# Designing an antibody Fv against a plasmid stabilization protein

A loop arginine, held by both antibody chains at once, marks the modelled binding site on this plasmid stabilization protein from Micrococcales.

Target: MTARRVVSTRRADEDIVRALEGYLEAEAREAASDLIQALQDARDLLSMHPSLGSARHAAETGILELRSLALRRFPFILFYTDDADAVRIHRVLHSSRDLPAELTGD

Starting Fv: VH: QVQLVQSGAEVKKPGASVKVSCKASGYTSTRYNMHWVRQAPGQGLEWMGEIRSRGGRRNYNEKFNTRVTMTRDTSTSTVYMELSSLRSEDTAVYYCVLEEIIDPTYADYYWGQGTTVTVSS VL: DIQLTQSPSFLSASVGDRVTITCSASTSIYNLEWYQQKPGKAPKLLIYTADKLESGVPSRFSGSGSGTEFTLTISSLQPEDFATYYCHQLSIDTATFGQGTKLEIK

Here is the predicted structure of the unmutated complex.
């Protein structure tokens, strides 16, 4: 396997900041640190295994290339595509959200 | 290949404490978490807490928070669970469960053989 | 605190039957697991991430669901499938088991 470049969109970066701020506002600094590490490890995993994520949301969103990778101990899902130039993380969403609406909305 | 061997059965009186050991072998990483799960006779599984390999952080089920202590001896690859102020309701099989972290989406789980603790007068 | 409630608590079925067990969560979760436990034995993982089959588990087992409602299905019950089944979730700070579903031979 050749490592793929992994990038995140501005919106994905904003999602991550919001998730971290949620833990920090709750004074859960250790959970915030663990989330940062989990996200870094997930990028490394996607770099080596871009097809690992589930395609279960592709049909309902109409985004054929869409894949999702759930962080095992967190309620956050990375939504990404394996593009020609890079693996692109588009969103990092809380599992309680209306995922189809969030993924197809602006 | 991964093996968890727990200490033997214990019979205790109400008010006493019990300390169960779990020795892990056959894993190749220090990135694991050890959980303790108990099961009273005829009842379901009950998570008691965990001790993490990195940082040594302990997370206890609130039901047991004042009575449970988990410790680790890394030199012997052994984890201990101590439950104090025992009651008859604490009669159960106690399992250690190793969560071997593979990646942020997946972990392997290995269960010890269980340790029967009987609390009776 | 996340609570998991299984239904039914007890099920009687015959070899060859299709069996369905449900698990309801008190809040939306994404990473639900299913375990099988036989008398005198430690539990064995069957399904992870709601619908992914653990290595070595027969294909007659399947999982589905999202949000707060999840299902374990055994498509054609075999004699070795008589056991107690648990749903389970693991978060950063806690873990929760459902109360269990005991599956017995009719």
């Amino acid at each position: 396997m050749t490592a793929r470049r992994v990038v995140s969109t501005r919106r994905a970066d904003e999602d991550i900041v919001r998730a971290l701020e949620g833990y920090l506002e709750a004074e859960a600094r250790e959970a915030a640190s663990d989330l940062i590490q989990a996200l870094q490890d997930a990028r490394d995993l996607l770099s080596m295994h871009p097809s690992l994520g589930s395609a279960r949301h592709a049909a309902e969103t109409g985004i054929l290339e869409l894949r999702s990778l759930a962080l095992r101990r967190f309620p956050f899902i990375l939504f990404y595509t394996d593009d020609a130039d890079a693996v692109r993380i588009h969103r990092v969403l809380h599992s309680s959200r209306d995922l189809p609406a969030e993924l197809t909305g602006d | 290949q991964v093996q968890l061997v727990q200490s033997g059965a214990e019979v205790k009186k109400p008010g006493a404490s019990v300390k169960v050991s779990c020795k892990a072998s056959g894993y190749t990483s220090t990135r694991y978490n050890m959980h303790w799960v108990r099961q009273a006779p005829g009842q379901g599984l009950e998570w008691m807490g965990e001790i993490r390999s990195r940082g040594g952080r302990r997370n206890y089920n609130e039901k047991f928070n004042t009575r449970v202590t988990m410790t680790r001896d890394t030199s012997t690859s052994t984890v201990y669970m101590e439950l104090s102020s025992l009651r008859s309701e604490d009669t159960a099989v106690y399992y250690c469960v190793l969560e071997e972290i593979i990646d942020p989406t997946y972990a392997d789980y290995y269960w010890g053989q269980g340790t029967t603790v009987t609390v009776s007068s | 605190d996340i609570q998991l409630t299984q239904s039914p608590s007890f099920l009687s079925a015959s070899v060859g039957d299709r069996v369905t067990i449900t698990c309801s969560a008190s809040t939306s979760i994404y990473n639900l697991e299913w375990y099988q436990q036989k008398p005198g034995k430690a539990p064995k993982l069957l399904i992870y991430t709601a619908d992914k089959l653990e290595s070595g588990v027969p294909s007659r087992f399947s999982g589905s669901g999202s949000g707060t409602e999840f299902t374990l299905t055994i498509s054609s019950l075999q004699p070795e499938d008589f056991a107690t089944y648990y749903c389970h979730q693991l978060s950063i700070d806690t873990a929760t088991f459902g109360q269990g579903t005991k599956l017995e031979i009719k």

Structures and outcomes alike are computed, not measured, with each effect drawn from a comparison of predicted interfaces. Numbering is sequential along each chain. Binder residues are marked VH or VL, and unmarked residues are the target's.

That arginine is R73, which starts in salt bridges with VH E50 and VH E99. Its neighbor R72 adds more positive charge, while a nearby helix presents the acidic E30, D34 and D41. Each mutant is made from, and compared with, the best design so far: the incumbent.

## 1. VH Y109L

What does VH Y109L do in CDR-H3?

The mutant comes out ahead in the prediction and becomes the incumbent. Tyrosine lies against R72 and hydrogen-bonds to it, whereas leucine hardly reaches it. VL E33 gains a salt bridge to R72, although VH E99 loses its packing against R72 and VH P104 against L45. The smaller side chain may let the arginine find a better partner.

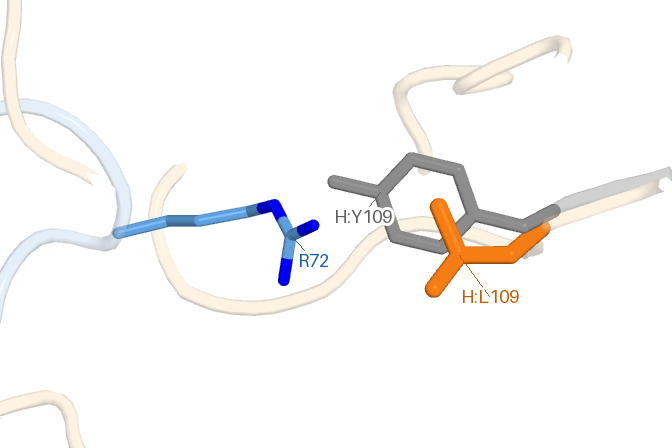
VH Y109L beside R72, with the old side chain gray, the new one orange and the target blue. Here and below, any dashes link polar atoms that lie close in one sampled model; the discussion ignores those that don't recur across predictions.

## 2. VL I92T

How does VL I92T fare in CDR-L3?

It comes out ahead and is carried forward. Threonine keeps isoleucine's main-chain hydrogen bonds to R73 and its contact with F74, and adds a hydrogen bond to the R73 backbone. A branched side chain with a hydroxyl seems to suit this partly polar spot.

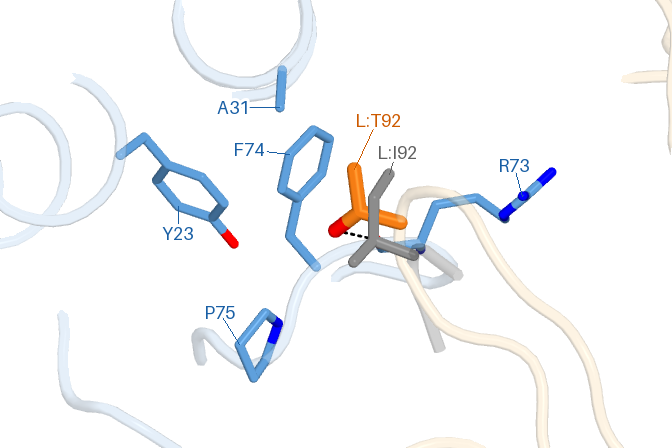
VL I92T with R73, F74 and P75.

## 3. VH E99M, VH A107D, VL T92N

What happens when VH E99M and VH A107D in CDR-H3 join VL T92N in CDR-L3?

The prediction puts this mutant far behind, with no reliable pose. In the incumbent, VH E99 pairs with R72 and R73, VH A107 rests against R72, and VL T92 holds R73 and F74. Removing the glutamate's charge is a plausible cost, but the edits cannot be judged separately.

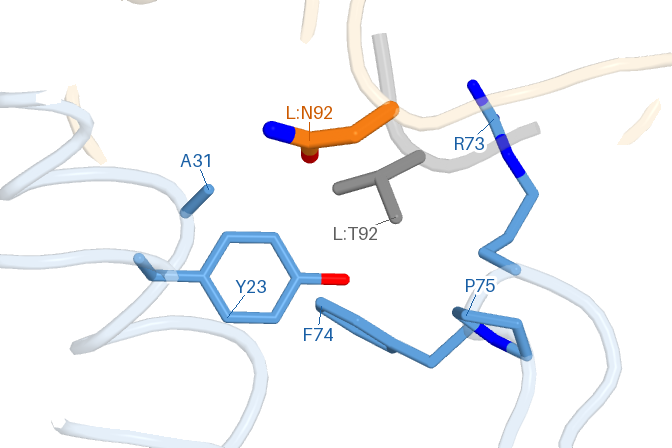
VL T92N laid onto the incumbent's pose, near R73 and F74.

## 4. VH D103N

Where does VH D103N, in CDR-H3, leave the design?

It comes out behind the incumbent. Aspartate and asparagine both lie against L45, so the contacts do not explain the preference for the acid.

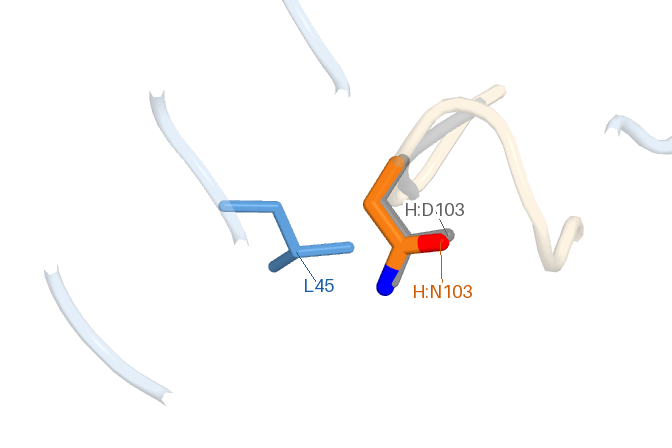
VH D103N next to L45.

## 5. VH T105N

What follows from VH T105N, further along CDR-H3?

This mutant falls far behind in the prediction. Asparagine keeps threonine's contact with L69 and adds a hydrogen bond to the A70 backbone, while VL Y30 gains one to R56. These gains leave the result unexplained, and show that extra hydrogen bonds need not improve a design.

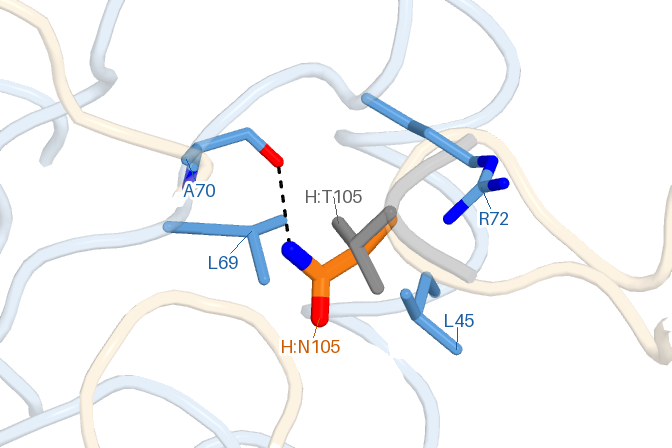
VH T105N among L45, L69, A70 and R72.

## 6. VH R54K, VL S28G, VL S91G

How do VH R54K, VL S28G and VL S91G fare together?

They come out ahead, and all three pass into the incumbent. In CDR-H2, VH K54 keeps the arginine's salt bridge to D34, and in CDR-L3, VL G91 keeps the main-chain hydrogen bond to R73. In CDR-L1, VL S28 only grazes S96, whereas the glycine's backbone bonds to S95. Glycine's flexibility may help the loop settle, though no single edit can be credited.

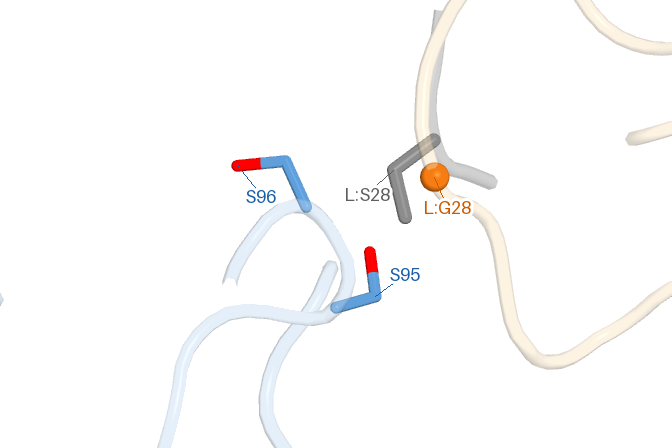
VL S28G near S95 and S96, with the old binder laid onto the new pose.

## 7. VH P104F

What is the effect of VH P104F in CDR-H3?

The mutant lands far behind. Proline nestles against A38, D41 and A42 on the helix, with a backbone hydrogen bond to R72. Phenylalanine keeps that bond and trades A38 for L45 and L71, while VL Y30 loses its packing against H57. Proline's compact, rigid ring may matter more than added hydrophobic surface.

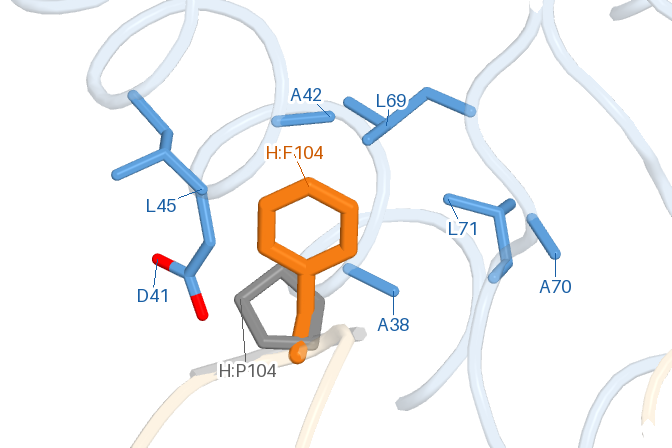
VH P104F with A38, D41, A42, L45 and L71.

## 8. VL N31K

How does the prediction treat VL N31K in CDR-L1?

It places the mutant far behind. Like asparagine, lysine hydrogen-bonds to the L71 backbone, and it also presses against A70, L71 and R72. However, the salt bridge from VH K54 to D34 and the bond from VL G28 to S95 disappear. A long, positive side chain beside R72 may shift the whole fit.

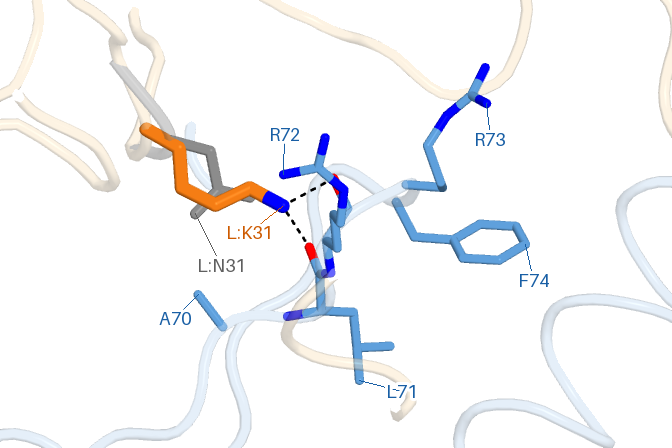
VL N31K beside A70, L71 and R72.

## 9. VH N33L, VH E99D, VL T27W

What comes of combining VH N33L, VH E99D and VL T27W?

The combination comes out far behind and cannot be placed with confidence. Beforehand, VH N33 in CDR-H1 only brushes R73, as VL T27 in CDR-L1 does S96, while VH E99 bridges R72 and R73. Aspartate may be too short to reach both arginines, but either hydrophobic edit could also be responsible.

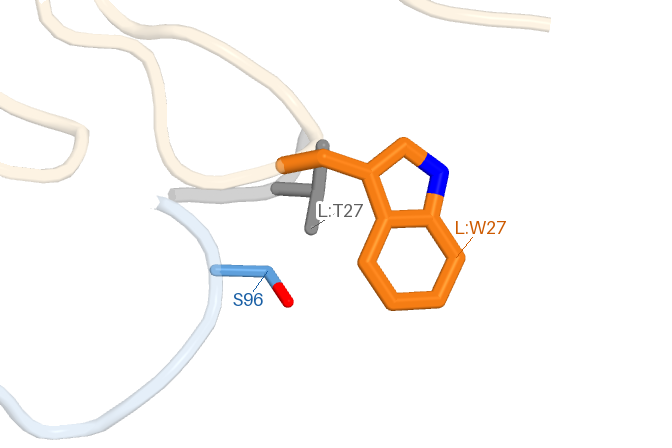
VL T27W near S96, laid onto the incumbent's pose.

## 10. VH P104Y

How does VH P104Y compare with the incumbent?

It finishes far behind, and its pose is uncertain. Tyrosine's large ring may fit poorly where proline meets A38, D41 and A42, and it lacks proline's restraint on the CDR-H3 backbone.

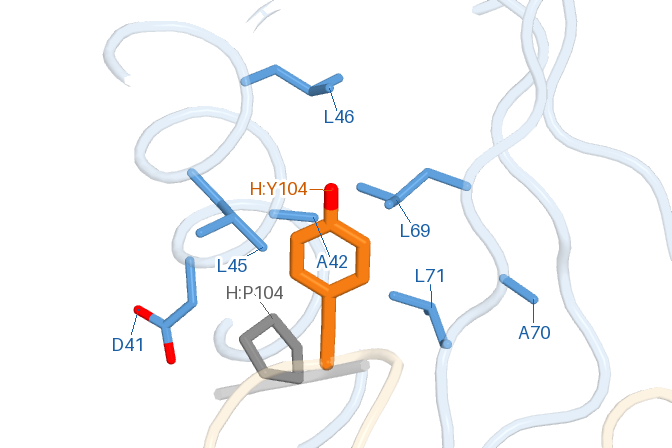
VH P104Y laid onto the incumbent's pose, by D41, A42 and L45.

## 11. VH P104K

What about VH P104K at the same position?

This mutant also comes out far behind. Lysine could in principle pair with D41, which proline touches, but no dependable pose emerges to support that. A flexible, charged chain is probably a poor substitute for a small ring against A38 and A42.

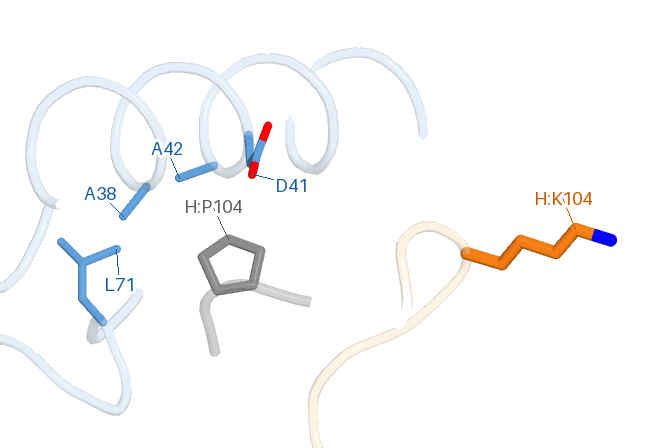
VH P104K laid onto the incumbent's pose, by A38, D41 and A42.

## 12. VH G55E

What does VH G55E do in CDR-H2?

It drops the design far behind in the prediction. Glycine makes no lasting target contact, and the mutant has no trustworthy pose. Glutamate may be repelled by nearby E30 and D34, or the loop may need glycine's backbone freedom.

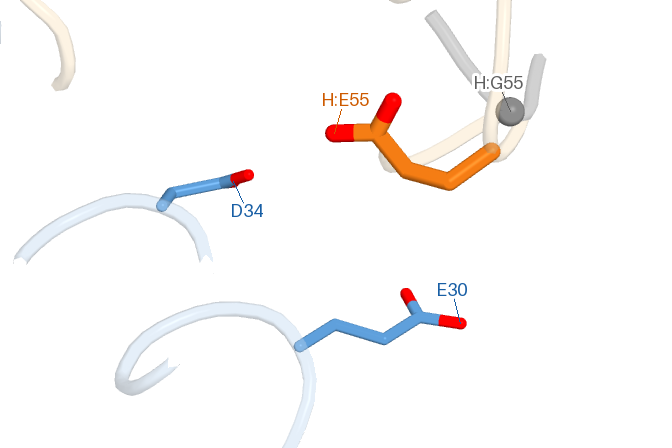
VH G55E with E30 and D34.

## 13. VH R57Y, VL G28L, VL N31G

Where do VH R57Y in CDR-H2 and VL G28L and VL N31G in CDR-L1 take the design?

It ends up far behind, without a credible pose. All three edits alter contact positions: VH R57 lies against E30, VL G28 bonds to S95, and VL N31 bonds to the L71 backbone. Disturbing any of these could contribute.

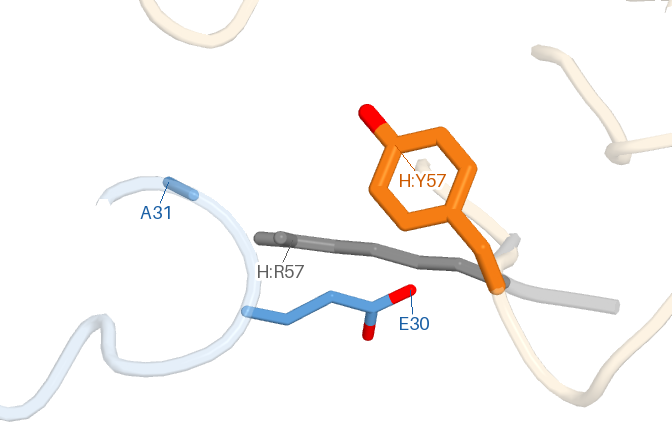
VH R57Y near E30 and A31, laid onto the incumbent's pose.

## 14. VH R52N

How does VH R52N fare in CDR-H2?

The mutant comes out far behind. Arginine forms a salt bridge with D34 despite sitting near the like-charged R73, whereas asparagine has no stable contact. VL G28 also loses its bond to S95, and VL T92 some of its bonding to R73. The salt bridge appears to outweigh any repulsion and may steady both chains.

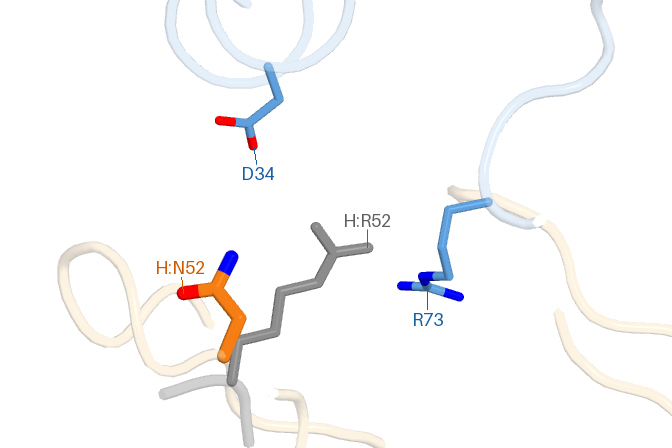
VH R52N with D34 and R73.

## 15. VH P104N

What results from VH P104N in CDR-H3?

The prediction leaves it far behind, with no convincing placement. Asparagine is fairly small, so bulk alone is unlikely to explain this position. Every replacement tried removes proline's ring, which probably shapes the loop to meet both the helix and the R72 backbone.

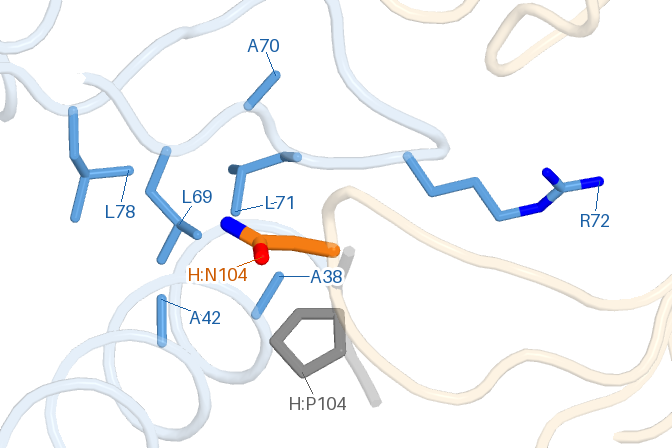
VH P104N laid onto the incumbent's pose, by A38, A42 and R72.

## 16. VH N33D, VH G55R, VL I29Y

What happens with VH N33D, VH G55R and VL I29Y in one mutant?

It comes out far behind. Positions with little or no contact now engage: VH D33 pairs with R73, VH R55 pairs with E30 and D34, and VL Y29 meets P75. Meanwhile, hydrogen bonds vanish from VL Y30 to S68, VL N31 to L71 and VL T49 to R56. The new contacts may come at the expense of VL's seating, though which edit causes this is unknown.

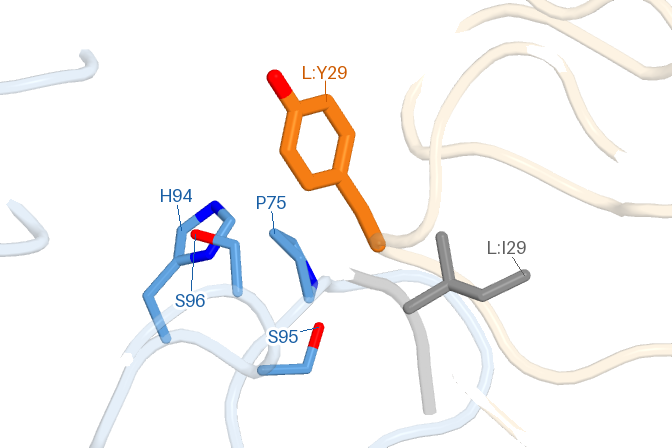
VL I29Y among P75, H94, S95 and S96.

## 17. VL L90A

How does the design respond to VL L90A in CDR-L3?

It falls far behind the incumbent. Leucine rests against R73, while alanine merely skims R72, and VL T92 loses its contact with F74. Leucine's nonpolar bulk probably supports the arginine and the neighboring packing.

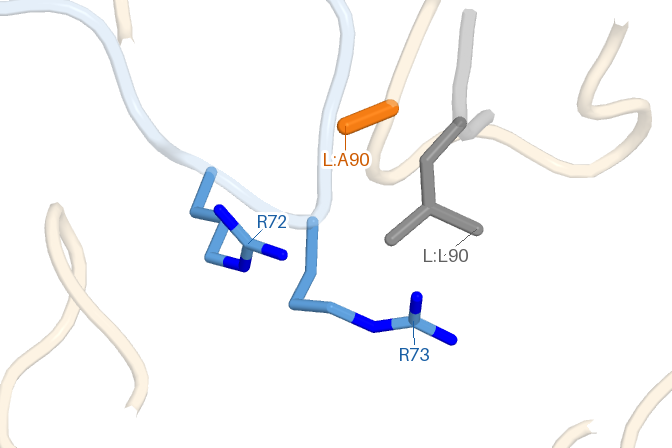
VL L90A beside R72 and R73.

## 18. VL G91D

What does VL G91D do in CDR-L3?

The mutant comes out behind in the prediction. Aspartate keeps glycine's main-chain bond to R73 but forms no salt bridge with it. VH K54 loses its pairing with D34 and VH P104 its contact with A38, which suggests that the added side chain disturbs the fit.

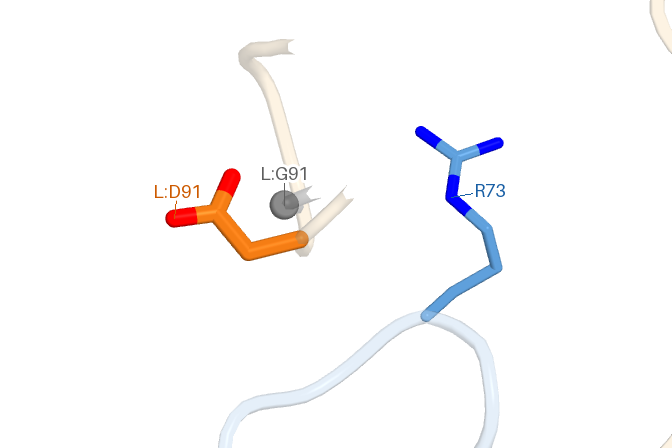
VL G91D next to R73.

## What this target wants from a binder

The overall best is mutant 6, which comes out far ahead of the start and has a confidently predicted interface. It carries VH R54K, VH Y109L, VL S28G, VL S91G and VL I92T.

Final Fv: VH: QVQLVQSGAEVKKPGASVKVSCKASGYTSTRYNMHWVRQAPGQGLEWMGEIRSKGGRRNYNEKFNTRVTMTRDTSTSTVYMELSSLRSEDTAVYYCVLEEIIDPTYADLYWGQGTTVTVSS VL: DIQLTQSPSFLSASVGDRVTITCSASTGIYNLEWYQQKPGKAPKLLIYTADKLESGVPSRFSGSGSGTEFTLTISSLQPEDFATYYCHQLGTDTATFGQGTKLEIK

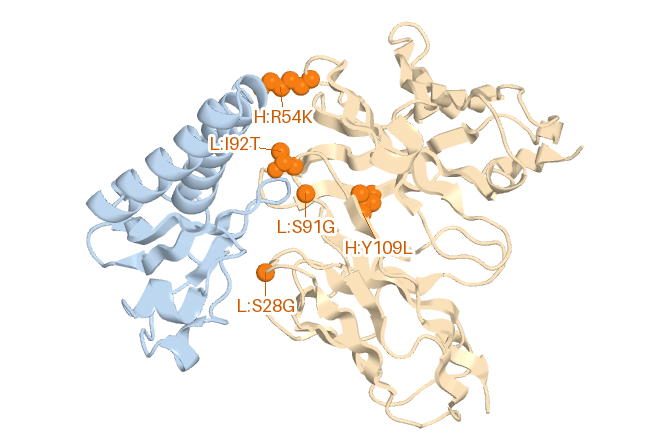
The final complex, with the target pale blue, the binder pale orange and side chains that differ from the start as orange spheres.

The predictions favor surrounding R72 and R73 with acids at VH E50, VH E99 and VL E33, supported by nonpolar packing from VL L90 and VH A107. Nearby, they prefer leucine to tyrosine at VH 109. The target loop's backbone suits small polar partners, VL N31 and VL T92.

Along the helix, they favor positive VH R52 and VH K54 opposite D34, and aspartate, proline and threonine at VH 103 to 105. Elsewhere, aromatic VL Y30 lies against R56, H57, A70, I77 and L99, acidic VL D51 pairs with R56, and the VL G28 backbone reaches S95.

The predictions argue against replacing VH P104, shortening VH R52 or VL L90, and introducing lysine at VL 31 or an acid at VH 55 or VL 91. Changing VH E99 also looks risky, although it is tested only alongside other edits. Above all, they favor keeping both chains seated, since several mutants gain local contacts, lose others further away and come out behind.